# Nanobody mutations against the ribonuclease VapC

Target, bacterial ribonuclease VapC: MNSFVLGCSVAVAWLLEDERIPEADDLLDRLDDGGEAVVPGLWRLELGNVLAGAERRNRISGPGVARCLGILVRLPIVTDPHTDERALRETLELARREYLTTYDAAYLELAMRRGLALATLDRPLARAARRAGVDVLPG

Starting nanobody, numbered sequentially along the chain: DVQLQASGGGSVQAGGSLRLSCVASQNLSRFKLMGWYRQVPGSQRERVALISKLVIIYAGSVEGRFTISRDNAKNSIYLQMNNLKPEDSAVYYCRAHSGTSYWGQGTQVTVSS

Folding the sequences together gives this model.
């Protein structure tokens, strides 16, 4: 299986120099092999918030933000259409059970529902995913 | 087993150019993801340039100055480094990935002011 749920932290590791992890870069190999990076509906807002914050703190320039957006456009990132309908049902219950934010739980709910691995560098989310039987990438 | 041999390092004055080469012992076409990394003593390796079928990604500090390329016929990847700065001084390593990562031994680049 080459497709995976793409956590914001992994995308940040691809895009920002001070977040880079070679193991996260390896996931681009799966996309080259025809996999898709599946994201919940909130993902683009979350990533946008990270990029805007990075610019304000001078971690990245305005041209640097544009460069990141140009990279993202080339990647097969597909939005799952069911984030909203699950948000106050399965996602909320998962967040309560696993002591996650509903934002983090949205990634885990998506991975569980689609039977996909979850790509994340966030430790609490990774631990919750492993407890739920979801493979975590990078492994 | 795959071996990668990096070469082309050396000493140059600031503003100069170098071209790094990395030759694989096997056909490069089997690798989807390749790149160049660099390391100064006491620091983590940092990604300089990454090339895949979908994207080419450069470190912001080298963008516009460095160009990664691959030549499958010669089983090689290259890093053309122009307008070199003292902060570019490091050991440069090539990397190839397809299921497993393979690293070259490294080649030293030294840029004097």
């Amino acid at each position: 299986m080459n497709s995976f749920v793409l956590g914001c932290s992994v995308a940040v590791a691809w895009l920002l120099e001070d977040e880079r992890i070679p193991e996260a870069d390896d996931l681009l190999d799966r996309l080259d092999d025809g996999g898709e990076a599946v994201v919940p509906g909130l993902w683009r807002l979350e990533l946008g918030n990270v990029l805007a914050g990075a610019e304000r703190r001078n971690r990245i320039s305005g041209p640097g933000v544009a460069r990141c957006l140009g990279i993202l456009v080339r990647l097969p990132i597909v939005t799952d259409p069911h984030t909203d309908e699950r948000a106050l049902r399965e996602t909320l219950e998962l967040a309560r059970r696993e002591y996650l934010t509903t934002y983090d739980a949205a990634y885990l709910e998506l991975a569980m529902r689609r039977g996909l691995a979850l790509a994340t560098l966030d430790r609490p989310l990774a631990r919750a995913a492993r407890r739920a039987g979801v493979d975590v990438l990078p492994g | 087993d795959v071996q990668l041999q990096a070469s082309g390092g050396g000493s140059v004055q600031a503003g100069g150019s170098l071209r790094l080469s990395c030759v694989a012992s096997q056909n490069l076409s089997r690798f989807k993801l390749m790149g160049w990394y660099r390391q100064v003593p006491g620091s983590q390796r940092e990604r300089v340039a990454l090339i895949s079928k979908l994207v080419i990604i450069y470190a912001g500090s080298v963008e516009g100055r460095f160009t990664i390329s691959r030549d499958n016929a010669k089983n090689s990847i290259y890093l053309q480094m122009n307008n070199l700065k003292p902060e570019d001084s490091a050991v440069y390593y090539c990397r190839a990935h397809s299921g497993t990562s393979y690293w070259g031994q490294g080649t030293q680049v030294t840029v004097s002011s």

All structures and effects described here come from a structural model, so they are plausible predictions that no experiment has checked.

## S52Y

With S52Y in CDR2, the variant is predicted to bind more weakly than the starting design. Serine only grazes target D32, whereas tyrosine lies against target L28, D32 and L75 and hydrogen bonds to the backbone of that L28. Neighbouring binder K53 trades its backbone hydrogen bond to D32 for a salt bridge, which suggests that the ring disturbs the loop. The starting design remains the template.

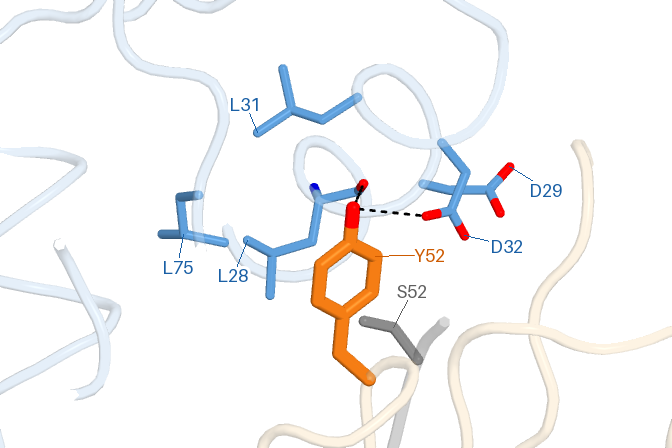
S52Y beside target L28, D32 and L75, with the old side chain in gray, the new one in orange and target residues in blue. In every panel, a dashed line is a polar contact in that particular model; the text follows the consensus of the predictions, so the two can differ.

## H97Y

H97Y, in CDR3, is predicted to make binding much tighter. Both rings rest against target D26 and D29, so the contacts alone do not explain the gain. Tyrosine's larger face may cover this stretch of helix better. The variant becomes the template.

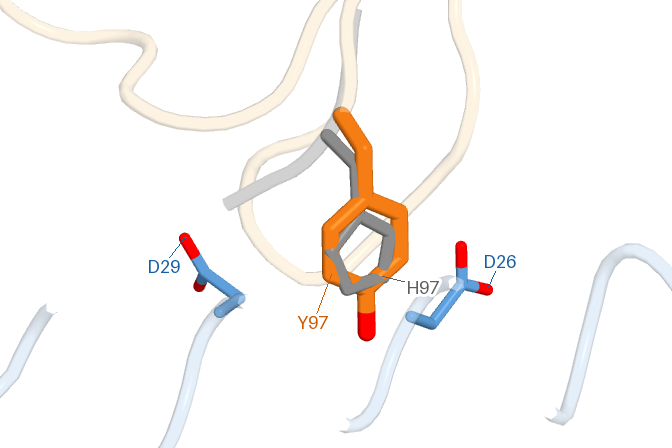
H97Y with target D26 and D29.

## Y97T

The Y97T variant is predicted to bind much more weakly than the template. Threonine hydrogen bonds to target D29 but gives up the ring's packing against D26 and D29. That bond apparently cannot replace the lost surface.

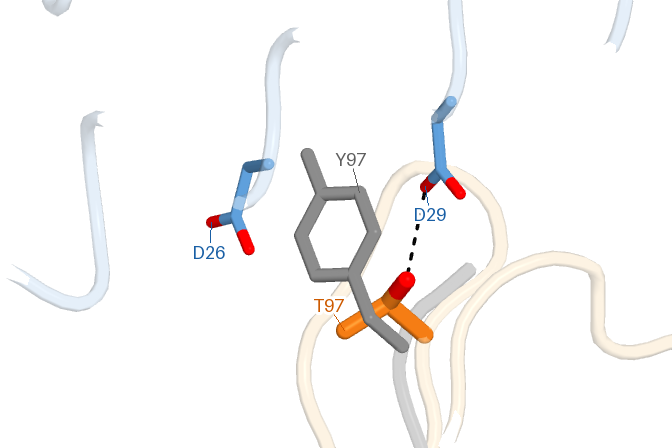
Y97T beside target D26 and D29.

## Y97R

Y97R also leads to much weaker predicted binding. Arginine seems a natural partner for target D26 and D29, and it forms salt bridges with both. However, binder K32 and L54 lose contacts with target D32. Exposed salt bridges compete with water and may repay too little for immobilizing a flexible side chain. Y97 stays.

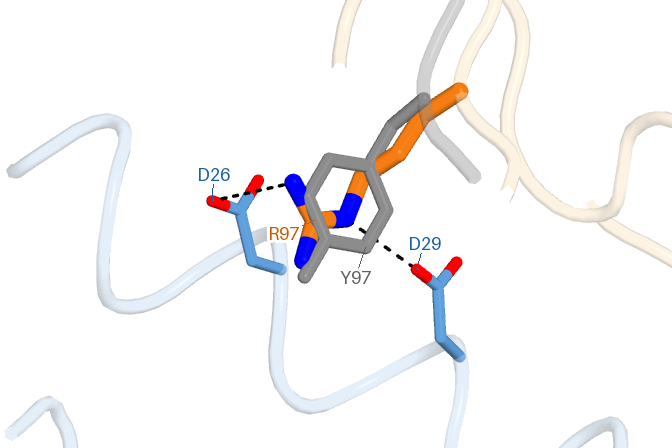
Y97R with target D26 and D29.

## L33Y and A59Q

Combining L33Y in CDR1 with A59Q in CDR2 gives a variant predicted to bind much more weakly. In the template, binder L33 touches target D26 and binder A59 sits by target E17. The variant cannot be placed reliably on the target, so its contacts offer no explanation, and neither mutation can be singled out.

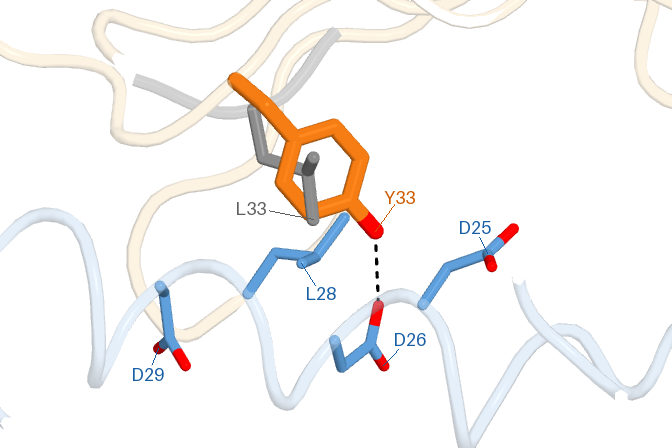
L33Y near target D25, D26, L28 and D29.

## K32N

With K32N in CDR1, the nanobody is predicted to bind more tightly. Lysine makes a salt bridge with target D33, while asparagine hydrogen bonds to both D29 and D33 and stays in contact with target D32. A short amide may fit between these carboxylates better than a long, mobile cation does. N32 joins Y97 in the template.

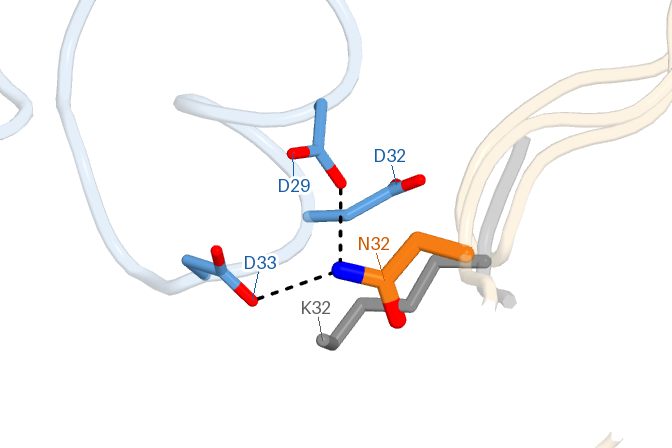
K32N among target D29, D32 and D33.

## L28I and Y97H

L28I and Y97H together are predicted to weaken binding. Binder position 28, in CDR1, has no lasting contact with the target as either leucine or isoleucine. Histidine at 97 still meets target D26 and D29. The earlier gain from H97Y makes the reversion the likelier cause, although an indirect effect of L28I cannot be excluded.

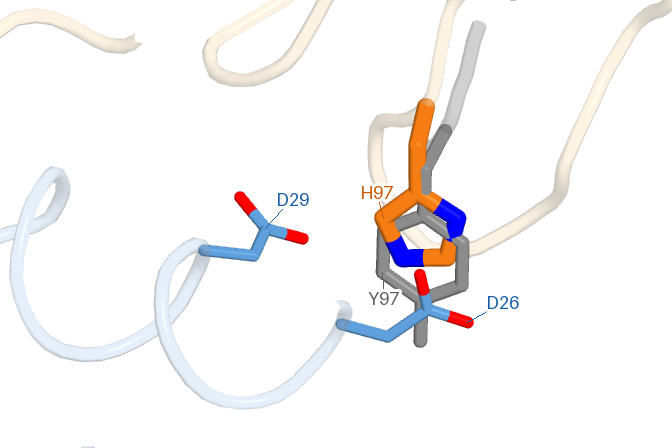
Y97H beside target D26 and D29.

## L54N and I57F

The CDR2 pair L54N and I57F is predicted to bind more weakly than the template. Asparagine at 54 hydrogen bonds to target D32 but abandons leucine's nonpolar contacts with target L31, L75 and P76. Phenylalanine at 57 keeps target I71 and also reaches target W14 and L28, while binder L50 loses touch with that L28. Uncovering the patch by 54 could be the cost, but so could crowding at 57.

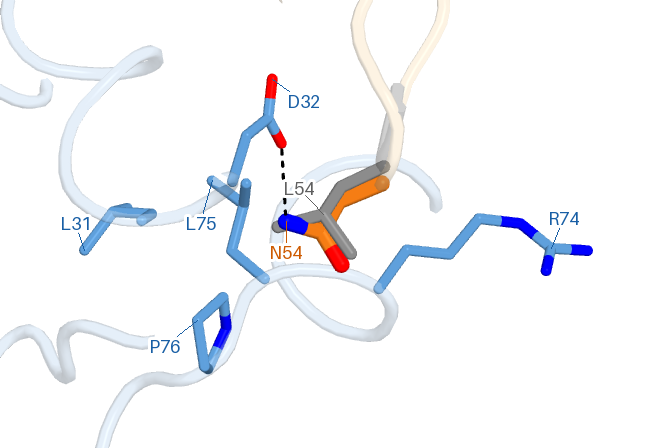
L54N with target L31, D32, L75 and P76.

## L33R and V55F

Much weaker binding is predicted for L33R with V55F. In the template, binder L33 lies against target D26, and V55 in CDR2 fits against target I71, R74 and L75. Both replacements are larger and might not fit, but the model finds no dependable arrangement of the complex, so the cause remains open.

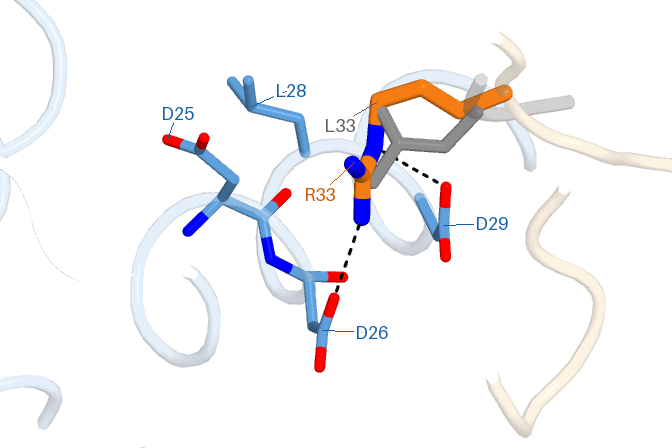
L33R near target D25, D26, L28 and D29.

## R95N

R95N, in CDR3, is predicted to bind more weakly. Arginine forms a salt bridge with target D26, whereas asparagine makes no persistent contact with the target. This position appears to need reach and positive charge, and the template keeps R95.

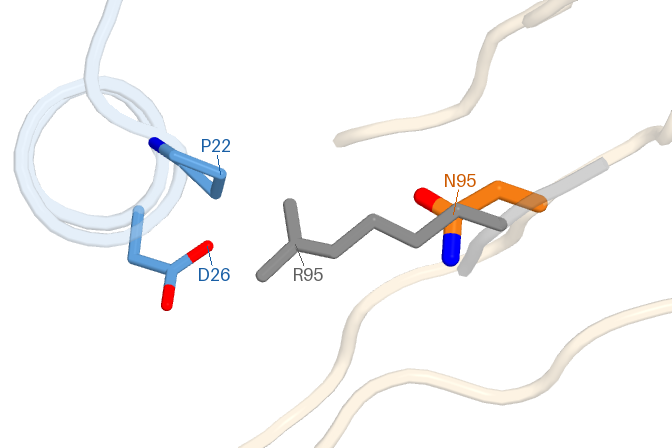
R95N with target P22 and D26.

## S52T and Y97P

A variant carrying S52T and Y97P is predicted to bind much more weakly. Threonine at 52 only brushes target L28 and D32. Proline at 97 still contacts target D26 and D29, but it removes the aromatic ring and constrains the CDR3 backbone. Binder N32 now bonds to D29 through its backbone instead of its side chain. Losing tyrosine is a plausible cause, though the two mutations are not separated.

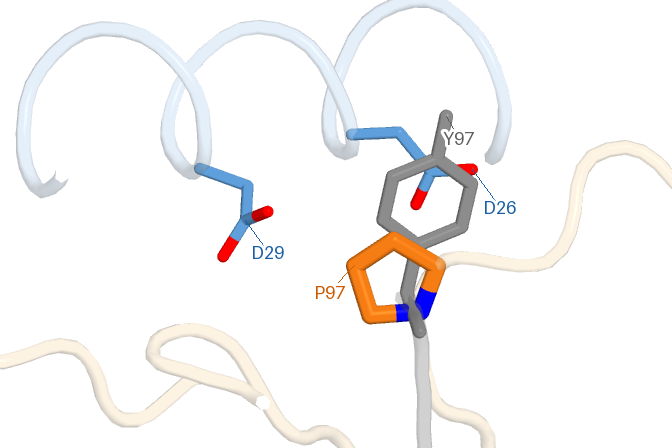
Y97P beside target D26 and D29.

## S52R

On its own, S52R is predicted to weaken binding greatly. The template's serine is just within reach of target D32, and with arginine no trustworthy binding geometry emerges. Taken with S52Y, this suggests that there is little room here, even for a charge that complements the nearby aspartates.

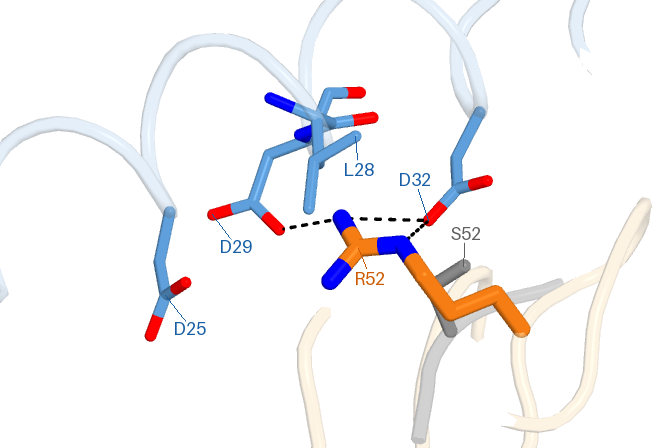
S52R near target D25, L28, D29 and D32.

## A59I and Y97I

With A59I and Y97I, predicted binding is much weaker. Isoleucine at 59 makes fuller contact with target E17 than alanine does, though a nonpolar group is a poor partner for a carboxylate. Isoleucine at 97 keeps target D29 but loses D26, and binder L50 and V55 lose target L28 and I71, respectively. The result fits a preference for tyrosine at 97, but A59I may contribute.

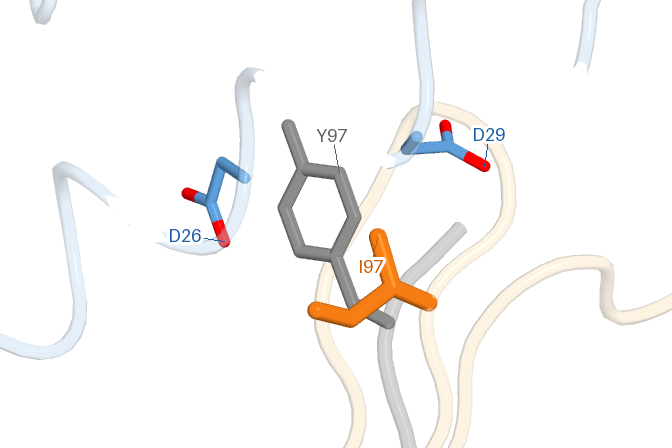
Y97I with target D26 and D29.

## L50I and L54R

The variant with L50I and L54R, both in CDR2, is predicted to bind more tightly. Isoleucine at 50 keeps target D25 and lets go of target L28. Arginine at 54 retains leucine's contacts with target L75 and P76, forms a salt bridge with target D32 and hydrogen bonds to the backbone of target L31. Binder I57 also gains target W14.

Arginine plausibly suits this border between nonpolar and acidic surface, since it combines a hydrocarbon stem with a charged tip. Neither mutation is tested alone, so they share the credit, and both enter the template.

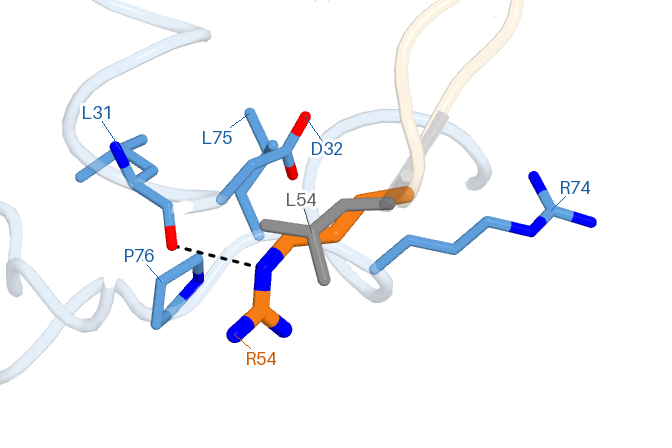
L54R among target L31, D32, L75 and P76.

## Y97H

Y97H alone is predicted to bind more weakly than the updated template. Histidine keeps target D26 and D29, and binder G99 even adds a backbone hydrogen bond to D29. The contacts do not account for the loss, but the preference for tyrosine holds in this background too.

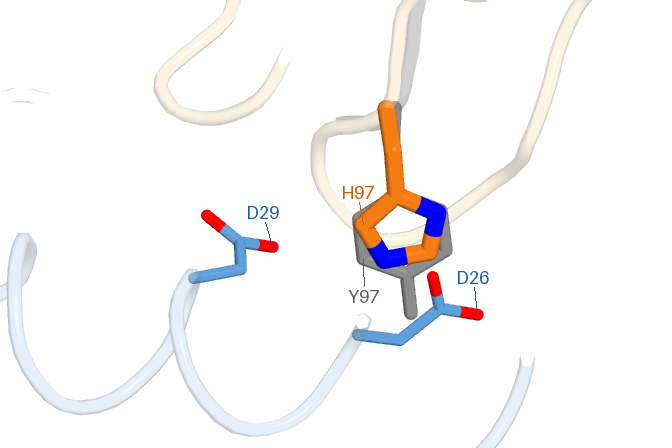
Y97H with target D26 and D29.

## R54W

For R54W, the prediction is much weaker binding. Tryptophan lies against target L31, D32, L75 and P76, keeps the hydrogen bond to the L31 backbone and bonds through its own backbone to target R74. However, the salt bridge with D32 disappears, and binder I57 loses target W14. A bulky, neutral ring seems to suit this partly acidic site less well than arginine, so R54 stays.

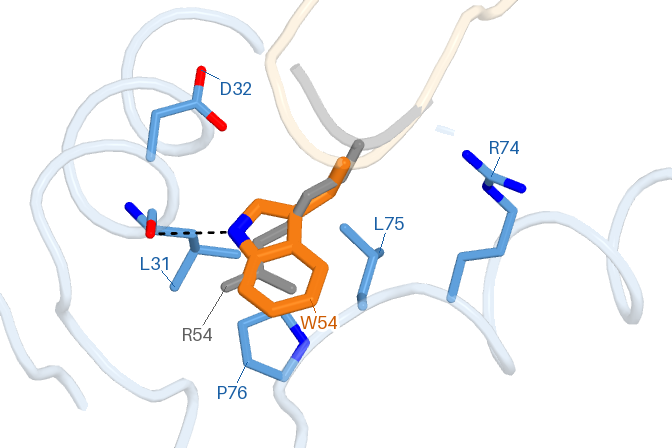
R54W beside target L31, D32, R74, L75 and P76.

## The resulting design

The best design carries K32N, L50I, L54R and H97Y. It is predicted to bind much more tightly than the starting nanobody, and its interface is modelled with confidence.

Final sequence: DVQLQASGGGSVQAGGSLRLSCVASQNLSRFNLMGWYRQVPGSQRERVAIISKRVIIYAGSVEGRFTISRDNAKNSIYLQMNNLKPEDSAVYYCRAYSGTSYWGQGTQVTVSS

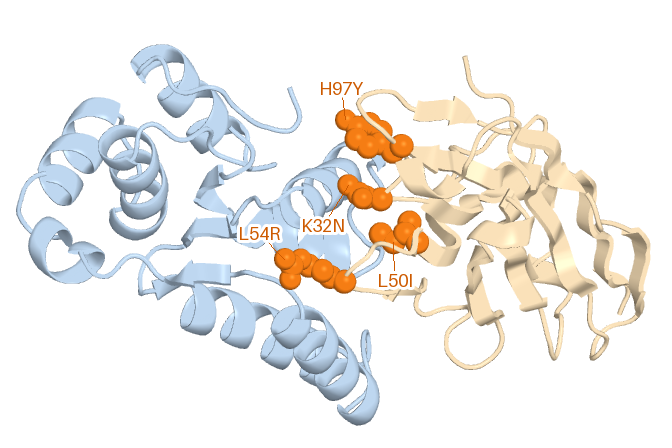
The final complex, with the target in pale blue, the binder in pale orange and side chains that differ from the start as orange spheres.

## What the predictions favor against VapC

The target presents an acidic helix face, formed by D25, D26, D29, D32 and D33, next to a nonpolar patch that includes I71, L75 and P76. On the acidic face, the predictions favor tyrosine at binder position 97 over D26 and D29, a short amide at 32 bonding to D29 and D33, and arginine at 95 reaching D26. At the edge of the patch, they favor arginine at 54, which spans D32, L75 and P76, accompanied by isoleucine at 50.

Binder V55 and I57 cover the patch with aliphatic side chains. In the framework, Y37 rests against target P22, while R47 and E63 form salt bridges with target D25 and R67, respectively. These residues support the modelled interface, though none is varied alone.

The predictions argue against replacing Y97, placing a large side chain at 52, shortening R95 to asparagine or putting tryptophan at 54. Enlarging binder residues 33, 55, 57 or 59 also fares poorly, though only paired mutations are tested there. Positive charge is no general answer to this acidic surface: arginine is favored at 54 and 95 but disfavored at 52 and 97, and asparagine outperforms lysine at 32.